The target surface poses a mixed chemical problem. One part is a helix face where nonpolar and aromatic side chains (Phe20, Ile24) alternate with polar ones (Asn21, Asn28). Beside it runs a strand, Ser34 to Ile39, that offers backbone hydrogen-bonding groups as well as side chains of opposite charge, Lys35 and Glu37. A further patch around Ile41, Asp43, Thr57 and Tyr59 again sets greasy surface next to charge. A binder must cover the nonpolar areas without stranding the polar groups between them.

The target is the FDX-ACB domain of the phenylalanine--tRNA ligase beta subunit from Mycoplasmoides gallisepticum, and the binder is a nanobody of 125 residues. Residues are numbered sequentially along each chain shown, not by an antibody scheme. Every structure and every ranking here is computed; none has been measured.

Target sequence: DHYQEVTRDITFQLKNEVDFNSFINVINSFNKLSKWEIISIFDATNQIDTNKTYQPTKYTVRCYLKQGDKTYTTKEINQIFDELIDLMKTKQILI

Starting nanobody sequence: QVQLVESGGGLVQTGGSLRLSCAASGRTSSIVVMGWFRQAPGKEREFVSSIFWKFDKTFYANSVKGRFTISRDNAKNTVYLQMNSLKAEDTAVYYCAALGRIVPTGGPGDYYTYWGQGTQVTVSS

Backbone model:
Amino acid sequence: DHYQEVTRDITFQLKNEVDFNSFINVINSFNKLSKWEIISIFDATNQIDTNKTYQPTKYTVRCYLKQGDKTYTTKEINQIFDELIDLMKTKQILI
Amino acid sequence: QVQLVESGGGLVQTGGSLRLSCAASGRTSSIVVMGWFRQAPGKEREFVSSIFWKFDKTFYANSVKGRFTISRDNAKNTVYLQMNSLKAEDTAVYYCAALGRIVPTGGPGDYYTYWGQGTQVTVSS
Repeated sequence: DHYQEVTRDITFQLKNEVDFNSFINVINSFNKLSKWEIISIFDATNQIDTNKTYQPTKYTVRCYLKQGDKTYTTKEINQIFDELIDLMKTKQILI
Repeated sequence: QVQLVESGGGLVQTGGSLRLSCAASGRTSSIVVMGWFRQAPGKEREFVSSIFWKFDKTFYANSVKGRFTISRDNAKNTVYLQMNSLKAEDTAVYYCAALGRIVPTGGPGDYYTYWGQGTQVTVSS
């Protein structure tokens, strides 16, 4: 039962009206992950001025794949993360 | 470990204002998001507002937009919720919560790591 841990980093932007708590609920509903980690948050929004411009925040999270009773192939891993991205798109949270 | 202590609750008339505070102590470097939730009697706990600990990016539930403002003071490790134009339906226990960097999955419910004990807000006519 010894398996290597599989991780994949994803970078994405959330719609402005979507709070981060909504993202948490979506990613946690994806049952193939054991945990995830916030790696970086990049906010390119300019400083205060009279015509403040808001830029979408970029998030990078590290997703940890649940290990089962086998070692996944690269195709299987890619399919799993395609499913995650599709879930996020279906929930209409991504830009 | 992170400890969260709320203050500033009380009784206020409809249309009035209150300012809630949440002071964080302990290993606060692990905090990514601070937020407020509330729970009225007989109702499920609901999200109110949140703010990133290191950025001025904020989020609000639709029911409080335009009336509530979340802010932070990193020097004091404190988050504030300014509540204006209070209504009877804002009556609830308000909880401060913090989200850590690593989030386990596969369980039900709210994944905020740390919670305060709550402060009562009562809005009367």

In the starting model, the long CDR3 loop of the nanobody lies along the target strand. The backbones of binder Arg101, Val103 and Thr105 hydrogen-bond to the backbones of target Ile38, Trp36 and Ser34. Binder Leu99 and Tyr111 cover the helix near target Ile24, while CDR2 contributes three phenylalanines: Phe52 against target Phe20, Ile41 and Tyr59; Phe55 against Ile41 and Asp43; and Phe59 against Val18, Asp19 and Phe20. This design is the first baseline.

The variant F59N/R101Y/I102T changes one CDR2 residue and two neighbors in CDR3, and its predicted affinity decreases. In the baseline, Phe59 sits against target Val18, Asp19 and Phe20, Arg101 lies along Glu37 and Ile102 also contacts Glu37. The variant is not placed reliably by the model, so its new contacts cannot be read. Asparagine is smaller and more polar than phenylalanine, which probably suits target Phe20 less well, but the three substitutions are not separated. The baseline stands.

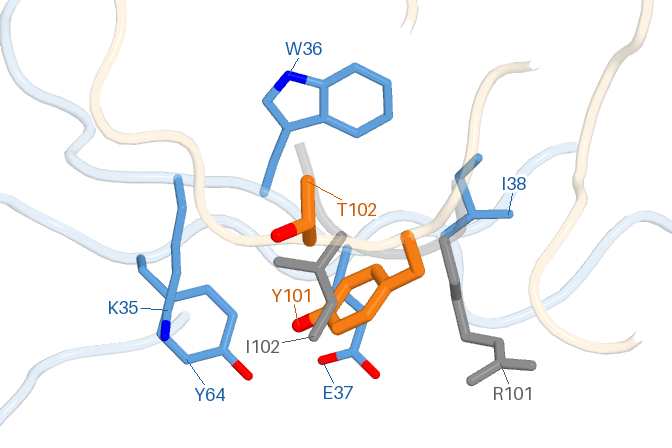
Close-up of R101Y and I102T laid onto the earlier design's pose, with the old side chains in gray, the new ones in orange and target residues, including Lys35, Trp36, Glu37 and Ile38, in blue. These views use one predicted model apiece and draw its polar contacts as dashes; only those that persist from model to model count as bonds in the text.

The variant F55L/V103T trims an aromatic ring in CDR2 and places a hydroxyl in CDR3; predicted affinity is essentially unchanged. Leu55 keeps the contacts of Phe55 with target Ile41 and Asp43. Thr103 likewise keeps both the backbone hydrogen bond to target Trp36 and the packing against its side chain. Valine and threonine are close in size, which may be why the exchange at 103 disturbs so little. The baseline is retained.

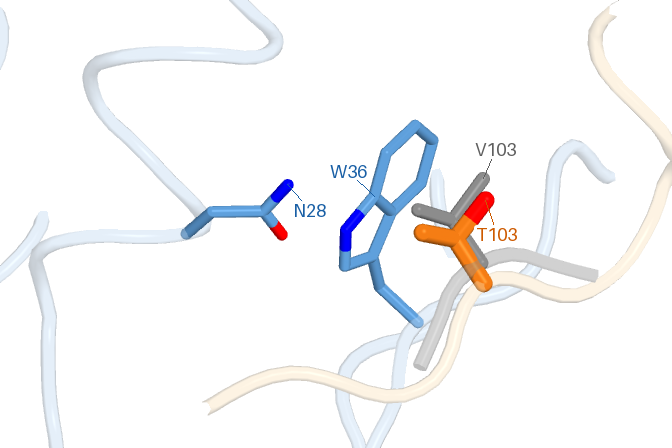
Close-up of V103T beside target residues Asn28 and Trp36.

With K54S/F55V, two adjacent CDR2 residues become smaller, and predicted affinity increases. Lys54 has no lasting contact with the target before the change, and Ser54 only grazes target Ile41 after it. Val55 still packs against Ile41 but gives up the contact that Phe55 made with Asp43. A compact nonpolar side chain appears sufficient for Ile41, though the pair does not show which substitution brings the gain. This variant becomes the baseline, so Ser54 and Val55 are carried forward.

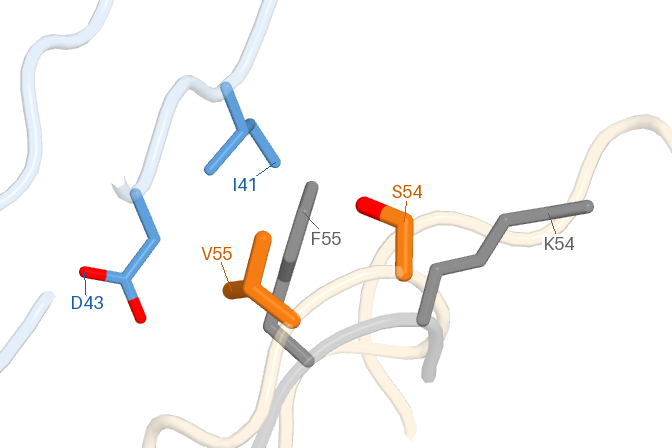
Close-up of K54S and F55V beside target residues Ile41 and Asp43.

The variant I102L/V103L rebuilds two neighboring nonpolar side chains in CDR3, and predicted affinity decreases. Leu102 holds the same contacts as Ile102, with target Lys35 and Glu37. Leu103 keeps the backbone hydrogen bond to Trp36 and its packing there, and extends to Ile38. The one listed loss lies elsewhere, where framework Phe47 no longer packs against target Asn21. These contacts do not account convincingly for the decrease. The baseline remains as it was.

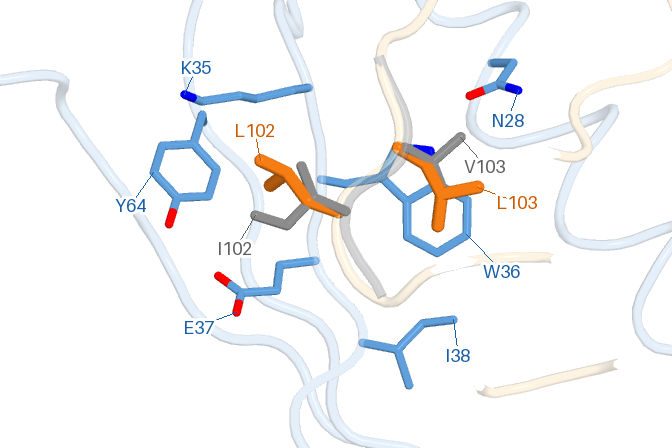
Close-up of I102L and V103L beside target residues including Lys35, Trp36, Glu37 and Ile38.

In R101Y/P104K, CDR3 exchanges an arginine for an aromatic residue and, three positions on, a proline for a lysine. Predicted affinity decreases by a large margin. Arg101 in the baseline bonds to target Ile38 twice over: its backbone pairs with the Ile38 backbone, and its side chain also hydrogen-bonds to that backbone. Tyr101 keeps the first link and packs against Ile38, but the side-chain hydrogen bond is gone. Position 104 touches Asn28, Ser34 and Lys35 only lightly in both designs. Losing arginine's positive charge near target Glu37 may contribute, although Lys104 cannot be excluded. The baseline is kept.

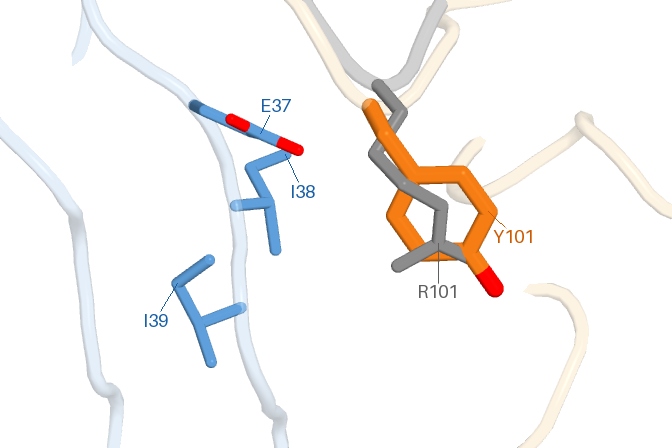
Close-up of R101Y beside target residues Glu37, Ile38 and Ile39.

The variant R101Y/Y112H again places tyrosine at 101, now with a histidine near the end of CDR3, and predicted affinity again decreases by a large margin. Baseline Tyr112 hydrogen-bonds to target Asn21 on the helix, while Arg101 holds the Ile38 backbone on the strand. Neither replacement has a dependable modelled position, so the contacts that follow are unknown. Histidine is a smaller aromatic than tyrosine and may reach Asn21 less well, but its share of the loss cannot be told from that of Tyr101. The baseline does not change.

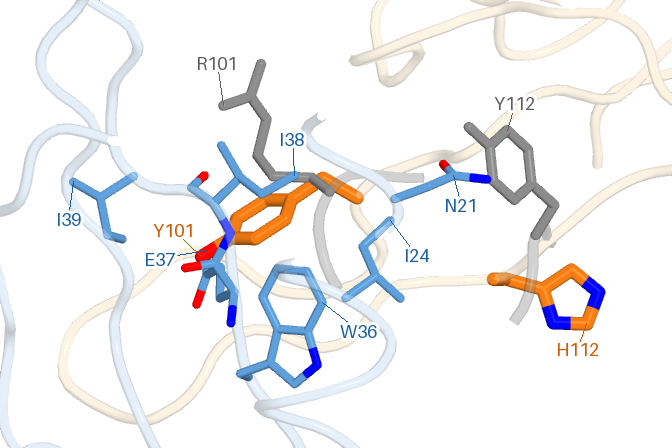
Close-up of R101Y and Y112H laid onto the earlier design's pose, beside target residues including Asn21, Ile24, Glu37 and Ile38.

The variant V32A/R101G/Y111D shortens a CDR1 side chain, removes the one at 101 altogether and puts an acid in place of an aromatic at 111. Predicted affinity decreases by a large margin. In the baseline, Val32 packs against target Ile38, Arg101 bonds to the Ile38 backbone and Tyr111 covers Ile24. The model gives the variant no trustworthy placement. A charged aspartate is a poor chemical match for nonpolar Ile24, which probably matters, yet the effect belongs to all three substitutions together. The baseline carries on.

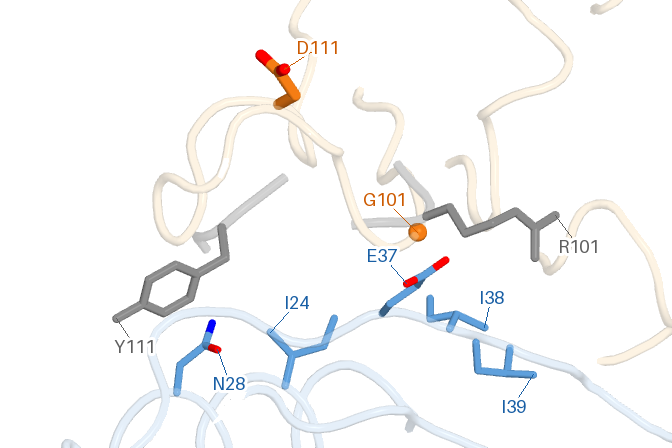
Close-up of R101G and Y111D laid onto the earlier design's pose, beside target residues including Ile24, Asn28, Glu37 and Ile38.

With D56L/G106T, an acid in CDR2 becomes nonpolar and a CDR3 glycine gains a side chain; predicted affinity stays about level. Asp56 only brushes target Asp43, and Leu56 does little more, touching Asp43 and Asn46. Gly106 has a faint contact with Asn28 that Thr106 loses. Elsewhere, binder Arg101 gains a salt bridge with target Glu37. Both positions seem to lie at the margin of the interface, which would fit the small effect. The baseline is unaltered.

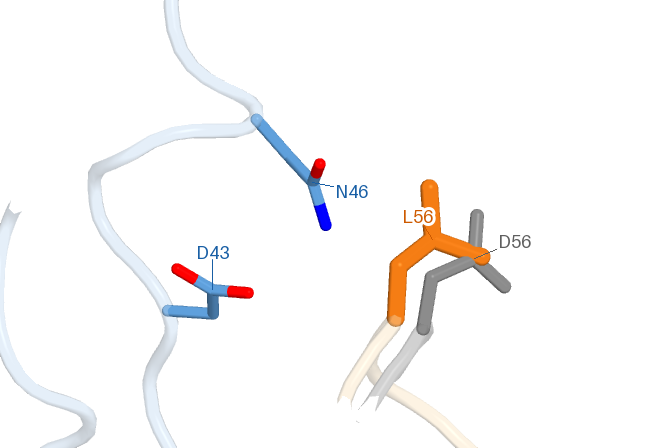
Close-up of D56L beside target residues Asp43 and Asn46.

The variant V55Q/R101N introduces amides in CDR2 and CDR3, and predicted affinity decreases. Val55 packs firmly against target Ile41, whereas Gln55 makes only light contact with Ile41, Asp43 and Thr57. Asn101 preserves the backbone pairing with Ile38, but the hydrogen bond from the arginine side chain disappears. Polar glutamine is probably a weaker partner for nonpolar Ile41, with the loss at 101 a second possible cause. The baseline holds.

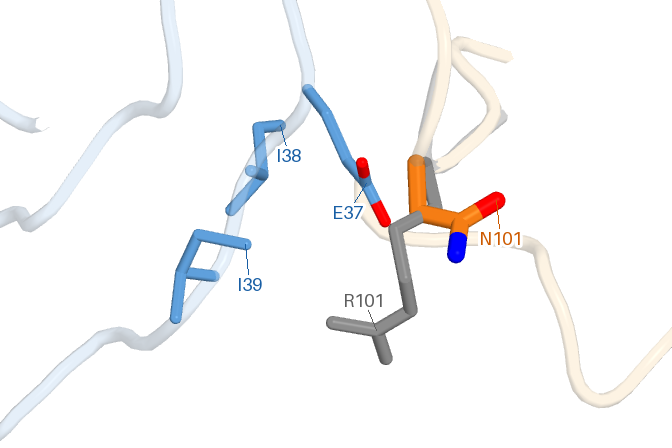
Close-up of R101N beside target residues Glu37, Ile38 and Ile39.

In V32T/F52N/D56V, one CDR1 and two CDR2 residues change, and predicted affinity decreases by a large margin. Phe52 of the baseline sits among target Phe20, Ile41 and Tyr59; Val32 packs against Ile38, and Asp56 merely brushes Asp43. The variant's own pose is too uncertain to interpret. Asparagine offers neither the size nor the nonpolar ring of phenylalanine, a likely handicap among those three target residues, but no single substitution is isolated. The baseline persists.

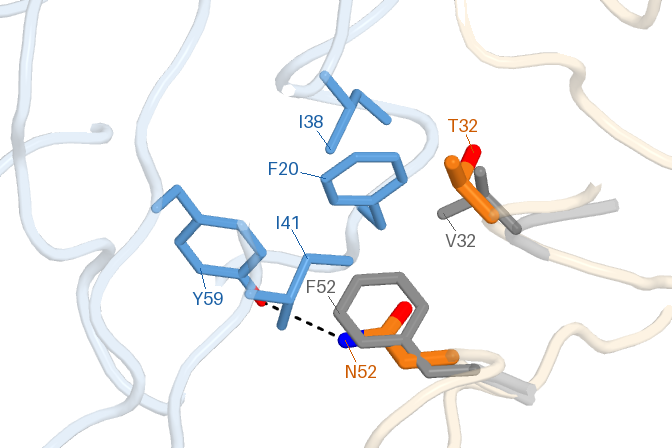
Close-up of V32T and F52N beside target residues Phe20, Ile38, Ile41 and Tyr59.

The variant I102A/Y111F cuts back one CDR3 side chain and removes the hydroxyl from another. Predicted affinity decreases by a large margin. Ile102 packs against target Lys35 and Glu37, while Ala102 has only slight contact with Trp36 and Glu37. Phe111 keeps the packing against Ile24 and adds Asn28. Alanine's small size may leave the strand less well covered, but this does not fully explain so large a drop, and the missing hydroxyl at 111 may also count. The baseline is not replaced.

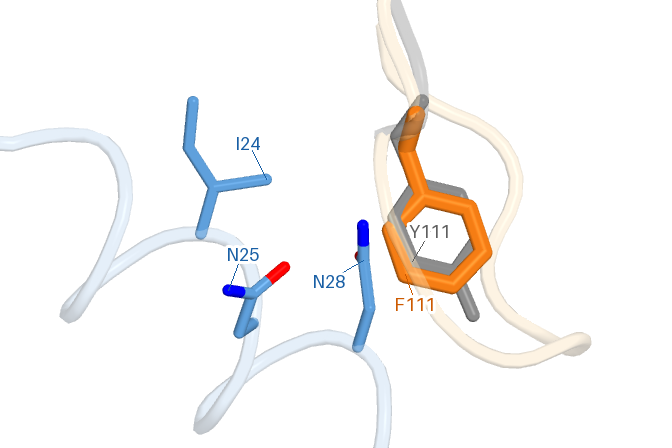
Close-up of Y111F beside target residues Ile24, Asn25 and Asn28.

With I102V/T105V, two CDR3 positions that face the strand both become valine, and predicted affinity increases. Val102 still packs against target Glu37 but no longer against Lys35. At 105, the threonine side chain gives up its hydrogen bonds to the backbones of Leu33 and Ser34, while the residue's own backbone bond to Ser34 survives, as does packing against Asn28, Leu33, Ser34 and Lys35. A nonpolar side chain may suit the contact with Leu33 better, although the benefit is shared with Val102. Both valines enter the new baseline.

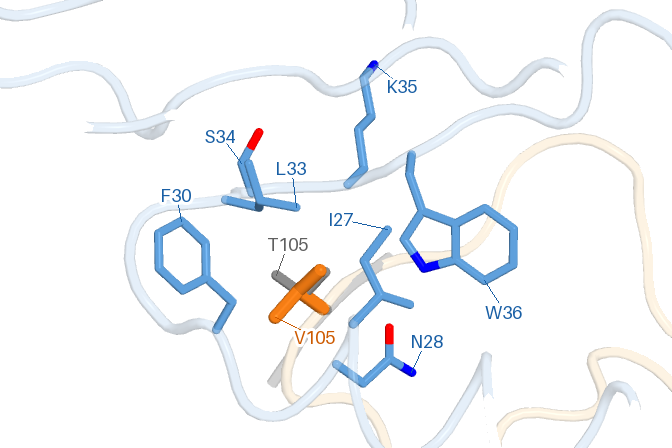
Close-up of T105V beside target residues including Asn28, Leu33, Ser34, Lys35 and Trp36.

The variant L99P/V105I puts a proline near the start of CDR3 and enlarges the side chain at 105; predicted affinity decreases by a large margin. Leu99 packs against target Phe20 and Ile24, and Pro99 has no steady contact at all. Ile105 keeps every contact of Val105 and adds Trp36. Farther along the loop, the Arg101 backbone bond to Ile38 and the Tyr112 hydrogen bond to Asn21 vanish, and Tyr111 shifts from Asn28 toward Trp36. The losses point to Pro99, plausibly because its smaller side chain covers less of the helix, but the pair leaves this unproven. The baseline stays in place.

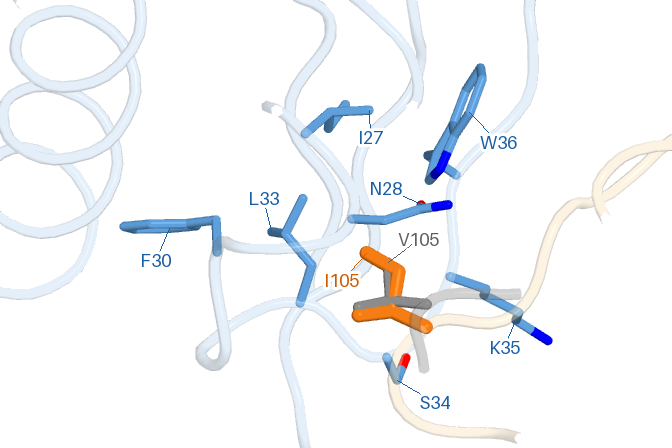
Close-up of V105I beside target residues including Asn28, Leu33, Ser34, Lys35 and Trp36.

In Y111E/Y112Q, two consecutive CDR3 tyrosines give way to an acid and an amide, and predicted affinity decreases by a large margin. Tyr111 packs against target Ile24 and Asn28; Tyr112 both packs against Asn21 and hydrogen-bonds to it. No reliable arrangement emerges for the replacements. Both lose an aromatic ring, and Glu111 also brings charge toward nonpolar Ile24, so poorer coverage of the helix is a reasonable inference for the pair. The baseline is preserved.

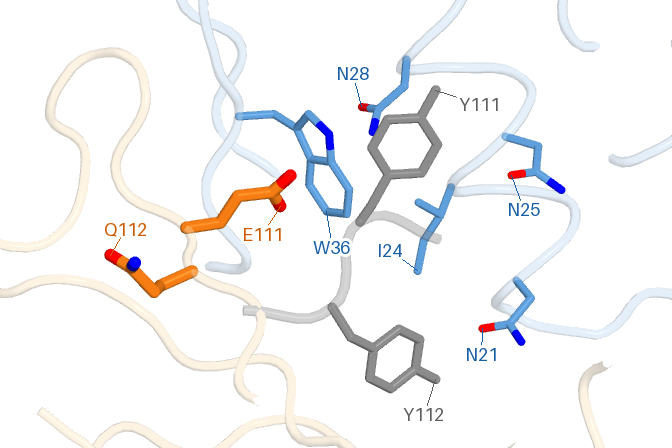
Close-up of Y111E and Y112Q laid onto the earlier design's pose, beside target residues including Asn21, Ile24 and Asn28.

The variant R101F/P104A places a purely nonpolar ring at 101 and a smaller residue at 104, and predicted affinity decreases by a large margin. Phe101 retains the backbone hydrogen bond to target Ile38 and packs against its side chain, but arginine's contact with Glu37 and its side-chain hydrogen bond to the Ile38 backbone are lost. Ala104 repeats the light touches of Pro104. Phenylalanine cannot replace arginine's charge beside acidic Glu37, a probable factor, though Ala104 may add to the effect. The baseline is still the design to beat.

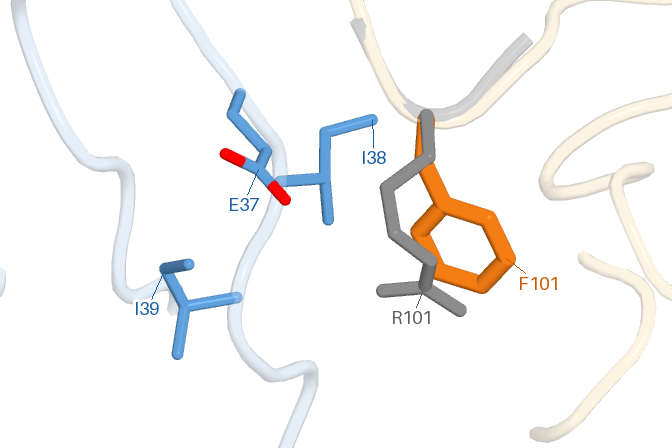
Close-up of R101F beside target residues Glu37, Ile38 and Ile39.

The variant V32A/V33L/V102T adjusts two CDR1 residues and one in CDR3, and predicted affinity increases. Ala32 only grazes target Ile38, where Val32 packed against it. Leu33 reaches lightly over Phe20, Asn21 and Ile24, whereas Val33 touched Phe20 alone. Thr102 packs against Lys35 in place of Val102's contact with Glu37. Two contacts elsewhere are lost, Val55 with Asp43 and Leu99 with Phe20. Threonine's polarity may suit the charged surroundings of position 102, but the contacts as a whole do not clearly explain the gain. All three substitutions are carried forward.

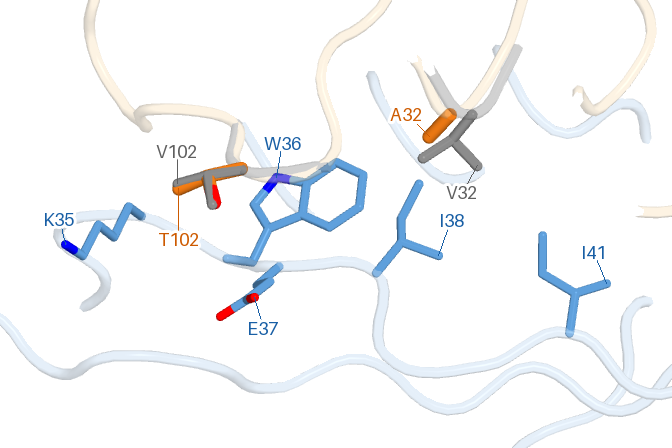
Close-up of V32A and V102T beside target residues including Lys35, Trp36, Glu37 and Ile38.

This last variant is the best design overall, and its predicted affinity is far higher than that of the starting nanobody. It differs from the start by V32A, V33L, K54S, F55V, I102T and T105V. The modelled interface carries moderate confidence.

Best nanobody sequence: QVQLVESGGGLVQTGGSLRLSCAASGRTSSIALMGWFRQAPGKEREFVSSIFWSVDKTFYANSVKGRFTISRDNAKNTVYLQMNSLKAEDTAVYYCAALGRTVPVGGPGDYYTYWGQGTQVTVSS

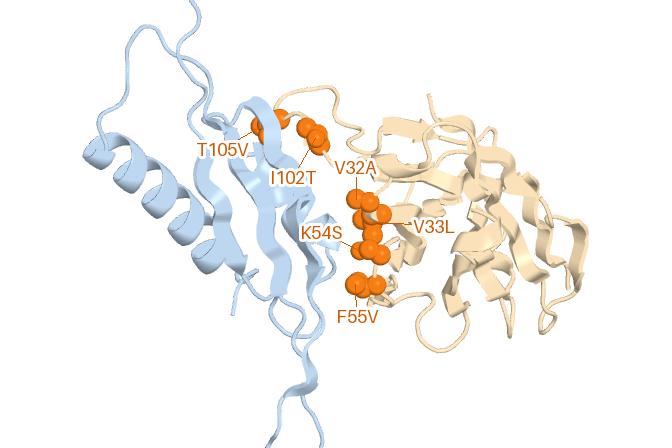
The whole final complex, with the target in pale blue, the binder in pale orange and the side chains that differ from the start shown as orange spheres.

In this model, CDR3 carries the center of the interface. The backbones of binder Arg101, Val103 and Val105 pair with target Ile38, Trp36 and Ser34, and the predictions favor leaving that pairing undisturbed. Position 101 calls for arginine: its side chain hydrogen-bonds to the Ile38 backbone and forms a salt bridge with Glu37. Tyrosine, phenylalanine, asparagine and glycine there all accompany decreases, though always alongside another substitution.

Position 105 favors a compact nonpolar residue. Valine arrives with a gain, while isoleucine is tested only beside the disruptive-looking L99P. Position 102 accepts valine or threonine in improved designs, whereas alanine and leucine appear only in weaker ones; threonine also occurs in one weaker variant, so its neighbors matter. At 103, threonine seems tolerated, and leucine is doubtful.

Toward the target helix, the predictions favor leucine at 99 and tyrosine at both 111 and 112, covering Ile24, Asn28 and Asn21. Acids at 111 look especially unwise, and even the loss of its hydroxyl coincides with a large decrease. In CDR2, the large aromatics Phe52 and Phe59 cover Phe20 and its surroundings, and asparagine at either position accompanies a decrease. Position 55 needs only a modest nonpolar side chain against Ile41, with glutamine a poorer prospect. Smaller side chains at 32 and 54 are compatible with improvement, while 56 and 106 appear to have little influence.

The overall pattern is a nonpolar and aromatic surface over the helix and Ile41, an arginine opposite Glu37 and an intact backbone pairing along the strand. The substitutions to avoid are those that place charge or amides on the greasy patches, remove Arg101 or put proline at 99. Because nearly all of these were tried in combination, each lesson is a computed tendency, not an established rule.